The binder covered a surface of a bacterial transketolase C-terminal domain-containing protein that ran from a helix bearing two adjacent phenylalanines, through a proline-containing loop, to the start of a strand. Structures and outcomes alike were computed rather than measured, with effects on binding judged from predicted complexes.

Target sequence: MAEPIEIGKADVVRVGKDLTLIAYGAMVPRVVDAANKLADDGIEAEVIDLMTISPLDEDTIIQSVKKTGRAVVVHEASRSFGVGAELCARINDKAFFHLEAPVKRVTGYDIHPPFFAREQHYLPSVLRIYDEARETLSI

Starting minibinder, 81 residues: SNEEDRKKIKKVIRMLDYILKRYDSNDEDVIDQMGQIFIQFLKIMKESSGGGSEDDKEWEKIMEEKFGYKEILKLYFERNQ

The two are predicted to dock like this:
Amino acid sequence: MAEPIEIGKADVVRVGKDLTLIAYGAMVPRVVDAANKLADDGIEAEVIDLMTISPLDEDTIIQSVKKTGRAVVVHEASRSFGVGAELCARINDKAFFHLEAPVKRVTGYDIHPPFFAREQHYLPSVLRIYDEARETLSI
Amino acid sequence: SNEEDRKKIKKVIRMLDYILKRYDSNDEDVIDQMGQIFIQFLKIMKESSGGGSEDDKEWEKIMEEKFGYKEILKLYFERNQ
């Protein structure tokens, strides 16, 4: 299905009721794969592709988190000072009392990677995204 | 009122407890998450400030003694200025 995307609007790639997975850029395909694995368990993850980070579509994110009560923000390890932190702050500001679990940020490595590590080791794996989503649901 | 505030405080405490059990204390995400939750606590206290001082004192004592809220907020604001 091809719908026009308004500038500054996030895309709800997958509708779900159990938790919200939020990603942008290179992380979106991995989050979709994790959502597929969760669906095999009977877990309906909503997947939001931010599309843009300036401006950030706060309304789409907050509406989803209020619905599901659980949020996992997935981003590359070295991003920490932009979108990930801002998303957590906005969710805690606007949706805190709808949360059933704290907002979880899932990144790759939090330190400078070894000089011979491959790029895929700096990005959260599908399995790690899946595991963190399962952990958030167990609360 | 006071019952709604108590329910909100219980949720604040549960979220902080979970973060402490799950997150590494040196993780900068811990400072941000706890700081943001303490902001919710401060909003509750501001909204209740015309009322019960005994509950407010007990809640503040819990936040300081169990969670170190003053130090965490200091670090949070330093990081997020």

The binder met this surface with its first two helices and the loop between them. Each trial applied one or more swaps to the best design so far, called the parent.

## Trial 1: helix 2

D27→R + Q33→V + Q40→F replaced D27, which had no steady contact, and two glutamines. Q33 had hydrogen-bonded to the backbone of target V103, and Q40 to that of target N92 while resting on F96. Predicted affinity decreased sharply relative to the parent. The variant could not be placed reliably, possibly because both backbone bonds were removed together.

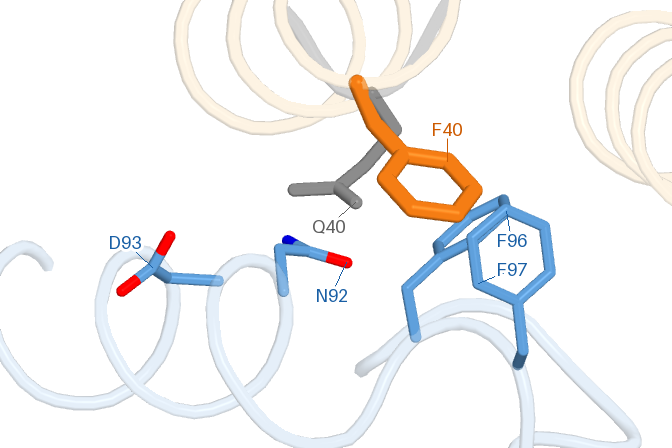
Q40→F near target N92, D93, F96 and F97, with the variant laid onto the parent's pose, the old side chain gray, the new one orange and target residues blue. Throughout, dashed lines are the polar contacts of just the one model drawn; a bond that most other predictions lack is treated as absent in the text.

## Trial 2: positions 28 and 37

E28→D + I37→L altered helix 2, where E28 had no steady contact and I37 lay against target F96. With these swaps installed, the design was predicted to be a far inferior binder. L37 still met F96 and D28 grazed target Y109. Binder D32 gained a salt bridge to target R105, while Q36 lost its hydrogen bond to target N92. Leucine's branching may have fitted poorly, but the contacts did not explain so large a loss.

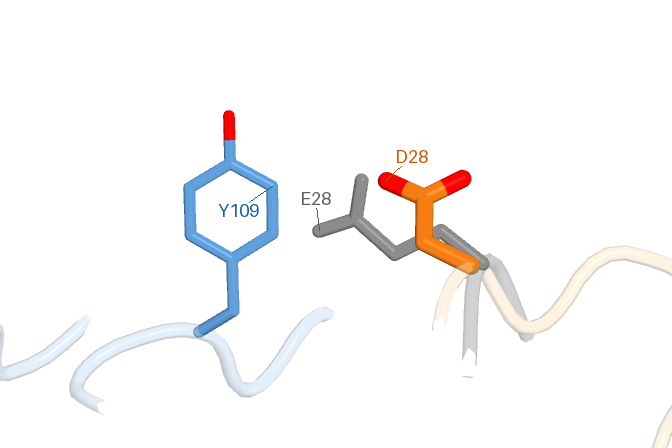
E28→D near target Y109, with the parent laid onto the new pose.

## Trial 3: position 32

D32→F replaced a helix 2 aspartate that only brushed target A85. Judged against the parent, the variant's modelled hold was neither clearly firmer nor looser, and the parent stayed. F32 packed against target A85 and C88, and binder Y18 gained a hydrogen bond to target K104. Loss of the bond from Q36 to target N92 may have offset these gains.

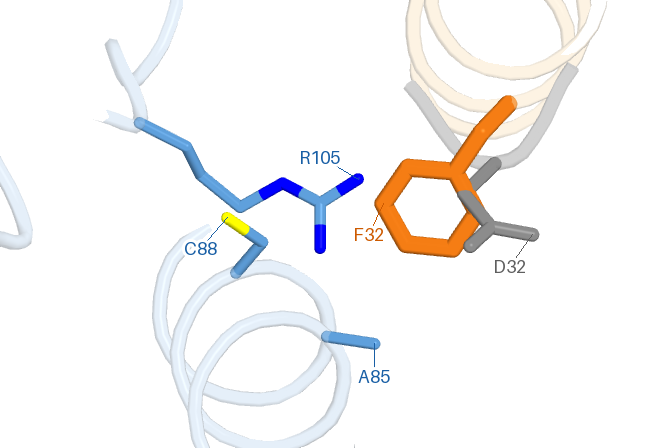
D32→F with target A85, C88 and R105.

## Trial 4: position 23

Y23→T shortened a loop residue that had hydrogen-bonded to the backbone of target V103. Predicted affinity increased, and the variant became the parent. T23 made no steady contact, but neighbouring R22 left target E135 and bonded to the backbone of target P102. The smaller residue may have let the loop settle more favorably, even though binder D24 now approached the like charges of target E132 and E135.

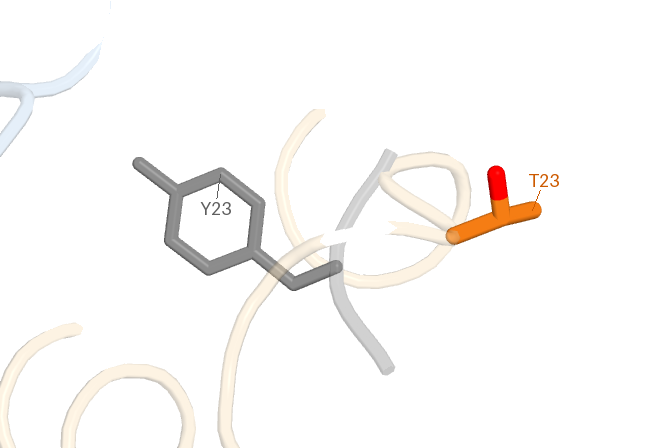
Y23→T, with the old binder laid onto the new pose and no target residue near enough to draw.

## Trial 5: positions 18, 22 and 28

Y18→V + R22→P + E28→R changed Y18 of helix 1, which touched target P102 and I139; R22, which bonded to the P102 backbone and lay against target K104; and the unengaged E28. The result was predicted to be a roughly equivalent binder and was not kept. V18 retained both partners, whereas P22 and R28 had none. A new bond from Q33 to target N92 and relief of the repulsion at binder D24 may have compensated for losing R22.

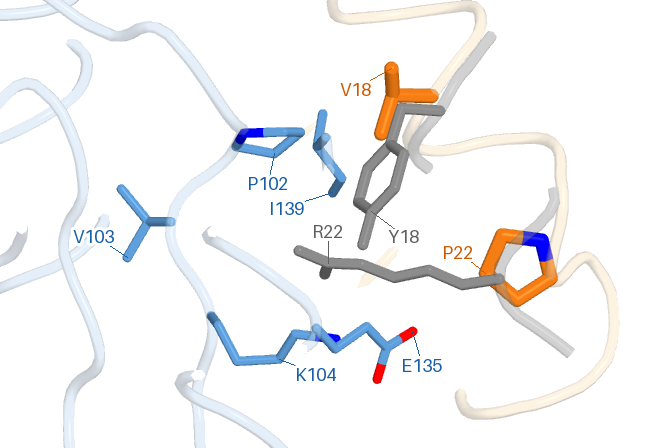
Y18→V + R22→P with target P102, V103, K104, E135 and I139.

## Trial 6: positions 12 and 37

V12→I + I37→T changed two residues that met target F96, from helices 1 and 2 respectively. Judged against the parent, the modelled hold was firmer, and both swaps were carried forward. I12 reached target F97 as well as F96, T37 stayed on F96, and binder Q40 also gained F97. Shifting bulk from one helix to the other may have seated the two rings better, although neither swap was tested alone.

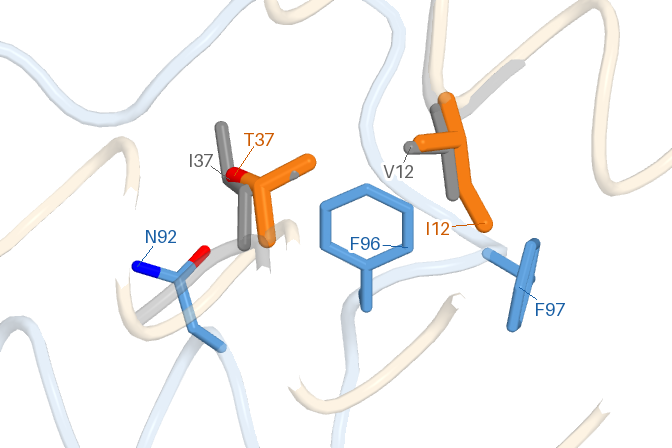
V12→I + I37→T with target N92, F96 and F97.

## Trial 7: positions 15, 36 and 43

M15→F + Q36→L + K43→R involved both helices. M15 had covered target F96, L99, A101 and P102, Q36 had touched target A89 and bonded to N92, and K43 had formed a salt bridge with target D93. Predicted affinity roughly matched that of the parent, which was retained. F15 added target E100, L36 added target C88 and R43 kept the bridge. The extra packing may have been cancelled by lost hydrogen bonds, including that from Q33 to target V103.

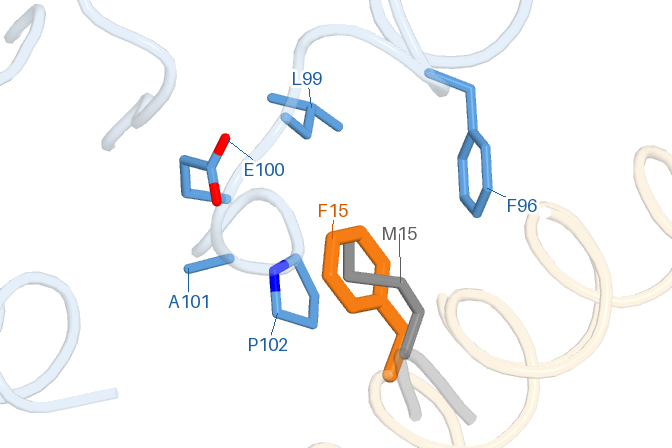
M15→F with target F96, L99, E100, A101 and P102.

## Trial 8: positions 18, 24 and 40

Y18→E + D24→E + Q40→H replaced Y18, on target P102 and I139; loop residue D24, paired with target K104 but close to E132 and E135; and Q40, on target F96, F97 and the N92 backbone. With these installed, the design was predicted to be a superior binder and became the parent. E18 and H40 kept their predecessors' contacts, while E24 lost the salt bridge and remained near only target E132. Reduced repulsion or a better fit of histidine against the phenylalanines could have helped, but the contacts did not settle this.

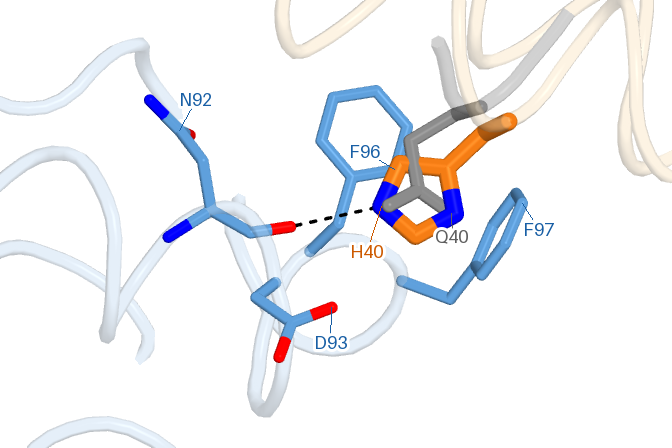
Q40→H with target N92, D93, F96 and F97.

## Trial 9: positions 15 and 43

M15→Q + K43→E changed the methionine covering target F96, L99, A101 and P102, and a lysine that now only grazed target D93. Against the parent, the modelled hold was far looser. No dependable pose emerged. A polar amide probably suited that nonpolar patch badly, and E43 may also have been repelled by D93.

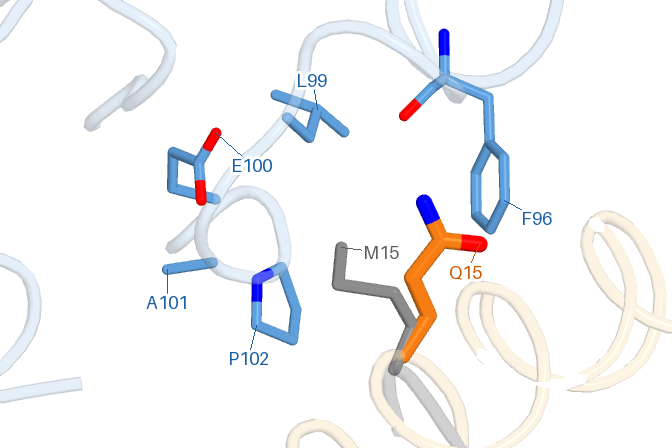
M15→Q with target F96 and L99 through P102, the variant laid onto the parent's pose.

## Trial 10: positions 12 and 37

I12→Y + T37→V replaced I12, which touched target F96 and F97, and T37, which touched F96. Predicted affinity decreased steeply relative to the parent. The complex could not be modelled with confidence. Because valine is close to threonine in size, crowding by tyrosine seemed the likelier cause, though the swaps were not separated.

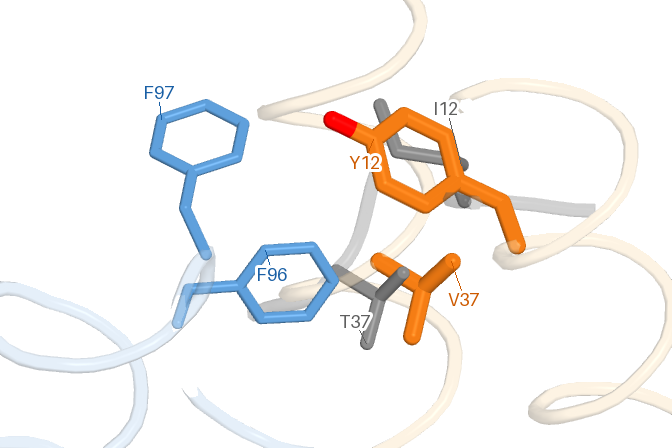
I12→Y + T37→V with target F96 and F97.

## Trial 11: helix 1 lysines

K8→S + K11→A shortened two lysines that lay against target F97, with K11 also bonding to the target backbone at F97 and L99. The design was predicted to be a much inferior binder. It found no reliable placement, suggesting that one or both lysines mattered, through their long carbon chains beside the ring or the backbone bonds of K11.

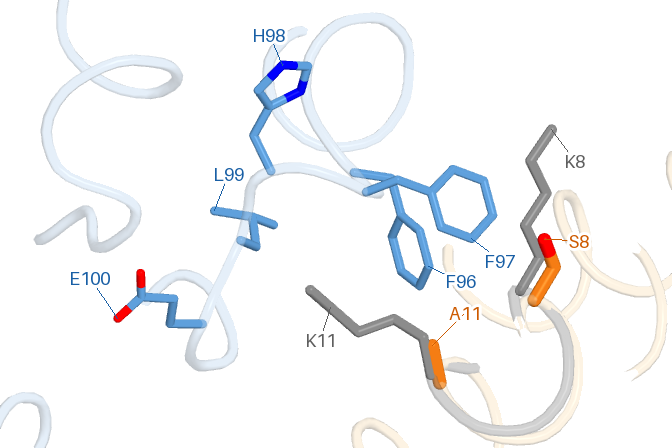
K8→S + K11→A with target F96, F97, H98, L99 and E100.

## Trial 12: position 15

M15→F alone replaced the methionine on target F96, L99, A101 and P102. Judged against the parent, the modelled hold was about the same, so methionine stayed. F15 kept those contacts and added target E100, while binder R22 stopped packing against P102. The patch apparently accepted either large nonpolar side chain.

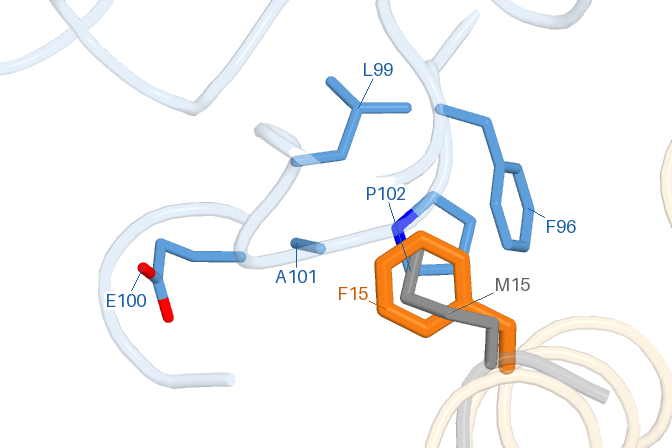
M15→F beside target F96 and L99 through P102.

## Trial 13: positions 18, 22 and 40

E18→Y + R22→N + H40→Q changed E18, on target P102 and I139; R22, bonded to the target backbone at P102 and V103; and H40, on target N92, F96 and F97. Predicted affinity decreased relative to the parent. Y18 and Q40 kept the same partners, but N22 merely brushed target K104. Losing the arginine's bonds, the histidine ring or both may have been responsible, although R22 had been replaced without net cost in trial 5.

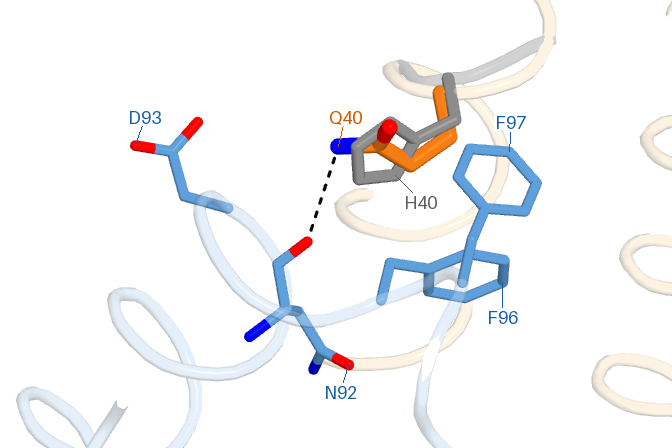
H40→Q with target N92, D93, F96 and F97.

## Trial 14: positions 19 and 22

I19→L + R22→S changed a helix 1 residue resting on target P102 and the arginine bonded to the backbone there. With both installed, the design was predicted to be an essentially equivalent binder and was not adopted. L19 stayed on P102, and S22 had no steady contact. R22 therefore seemed dispensable, which pointed tentatively to position 40 in the previous trial.

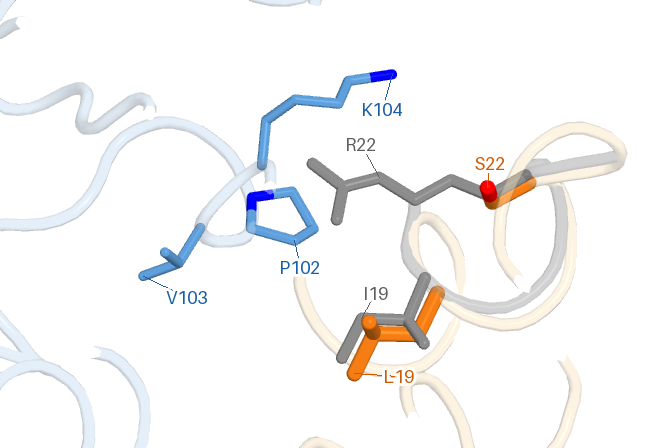
I19→L + R22→S with target P102, V103 and K104.

## Trial 15: positions 19, 50 and 75

I19→Y + G50→E + L75→I changed the residue on target P102 and two without steady contacts, in a loop and helix 4. The modelled hold was neither appreciably firmer nor looser, leaving the parent in place. Y19 met P102, binder R22 no longer packed there, and E50 and I75 remained unengaged. Position 19 apparently had room for a ring.

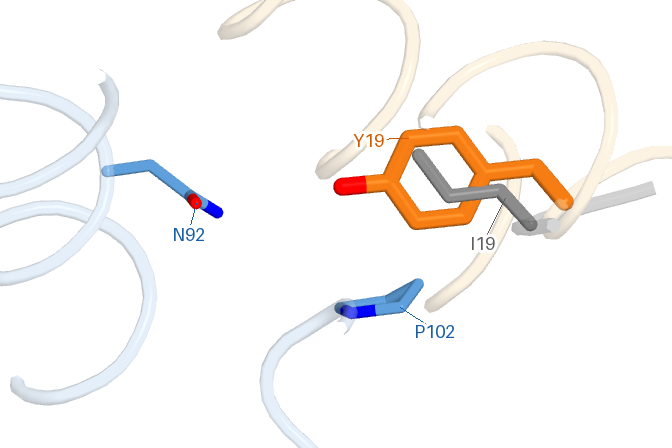
I19→Y with target N92 and P102.

## Trial 16: positions 18 and 19

E18→Y + I19→H replaced neighbours that both touched target P102, with E18 also reaching I139. Predicted affinity approximately matched the parent's, and neither swap was kept. The new residues preserved those contacts, while R22 lost its bonds to the target backbone and moved away from target K104. This edge of the interface again appeared permissive.

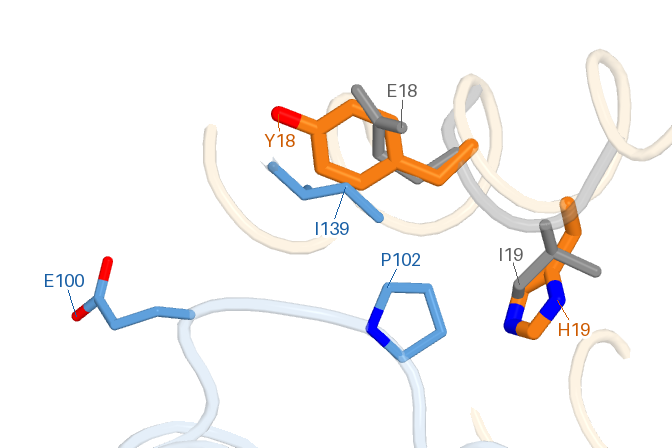
E18→Y + I19→H with target E100, P102 and I139.

## The resulting design

The best design came from trial 8 and was predicted to bind far better than the start. It carried V12→I + Y18→E + Y23→T + D24→E + I37→T + Q40→H.

Final sequence: SNEEDRKKIKKIIRMLDEILKRTESNDEDVIDQMGQTFIHFLKIMKESSGGGSEDDKEWEKIMEEKFGYKEILKLYFERNQ

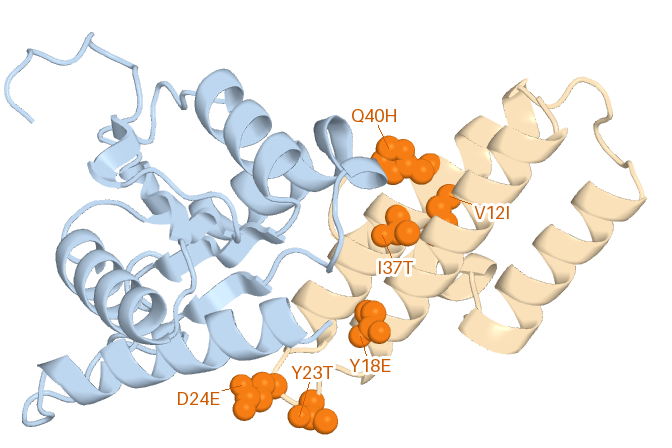
The final complex, with the target pale blue, the binder pale orange and side chains differing from the start as orange spheres.

The predictions favored a binder that enclosed target F96 and F97 and hydrogen-bonded to the nearby backbone. On helix 1, this meant lysines at 8 and 11, isoleucine at 12, and methionine or phenylalanine at 15. On helix 2, it meant threonine at 37 and histidine at 40, with Q33 and Q36 bonding to target V103 and N92. The choices at 12, 37 and 40 were supported only in combinations, whereas threonine at loop position 23 helped on its own. Binder positions 18, 19 and 22 tolerated varied side chains.

The predictions disfavored combinations that put a polar residue at 15 and an acid at 43, placed tyrosine at 12 or leucine at 37, shortened both helix 1 lysines, or made both 33 and 40 nonpolar.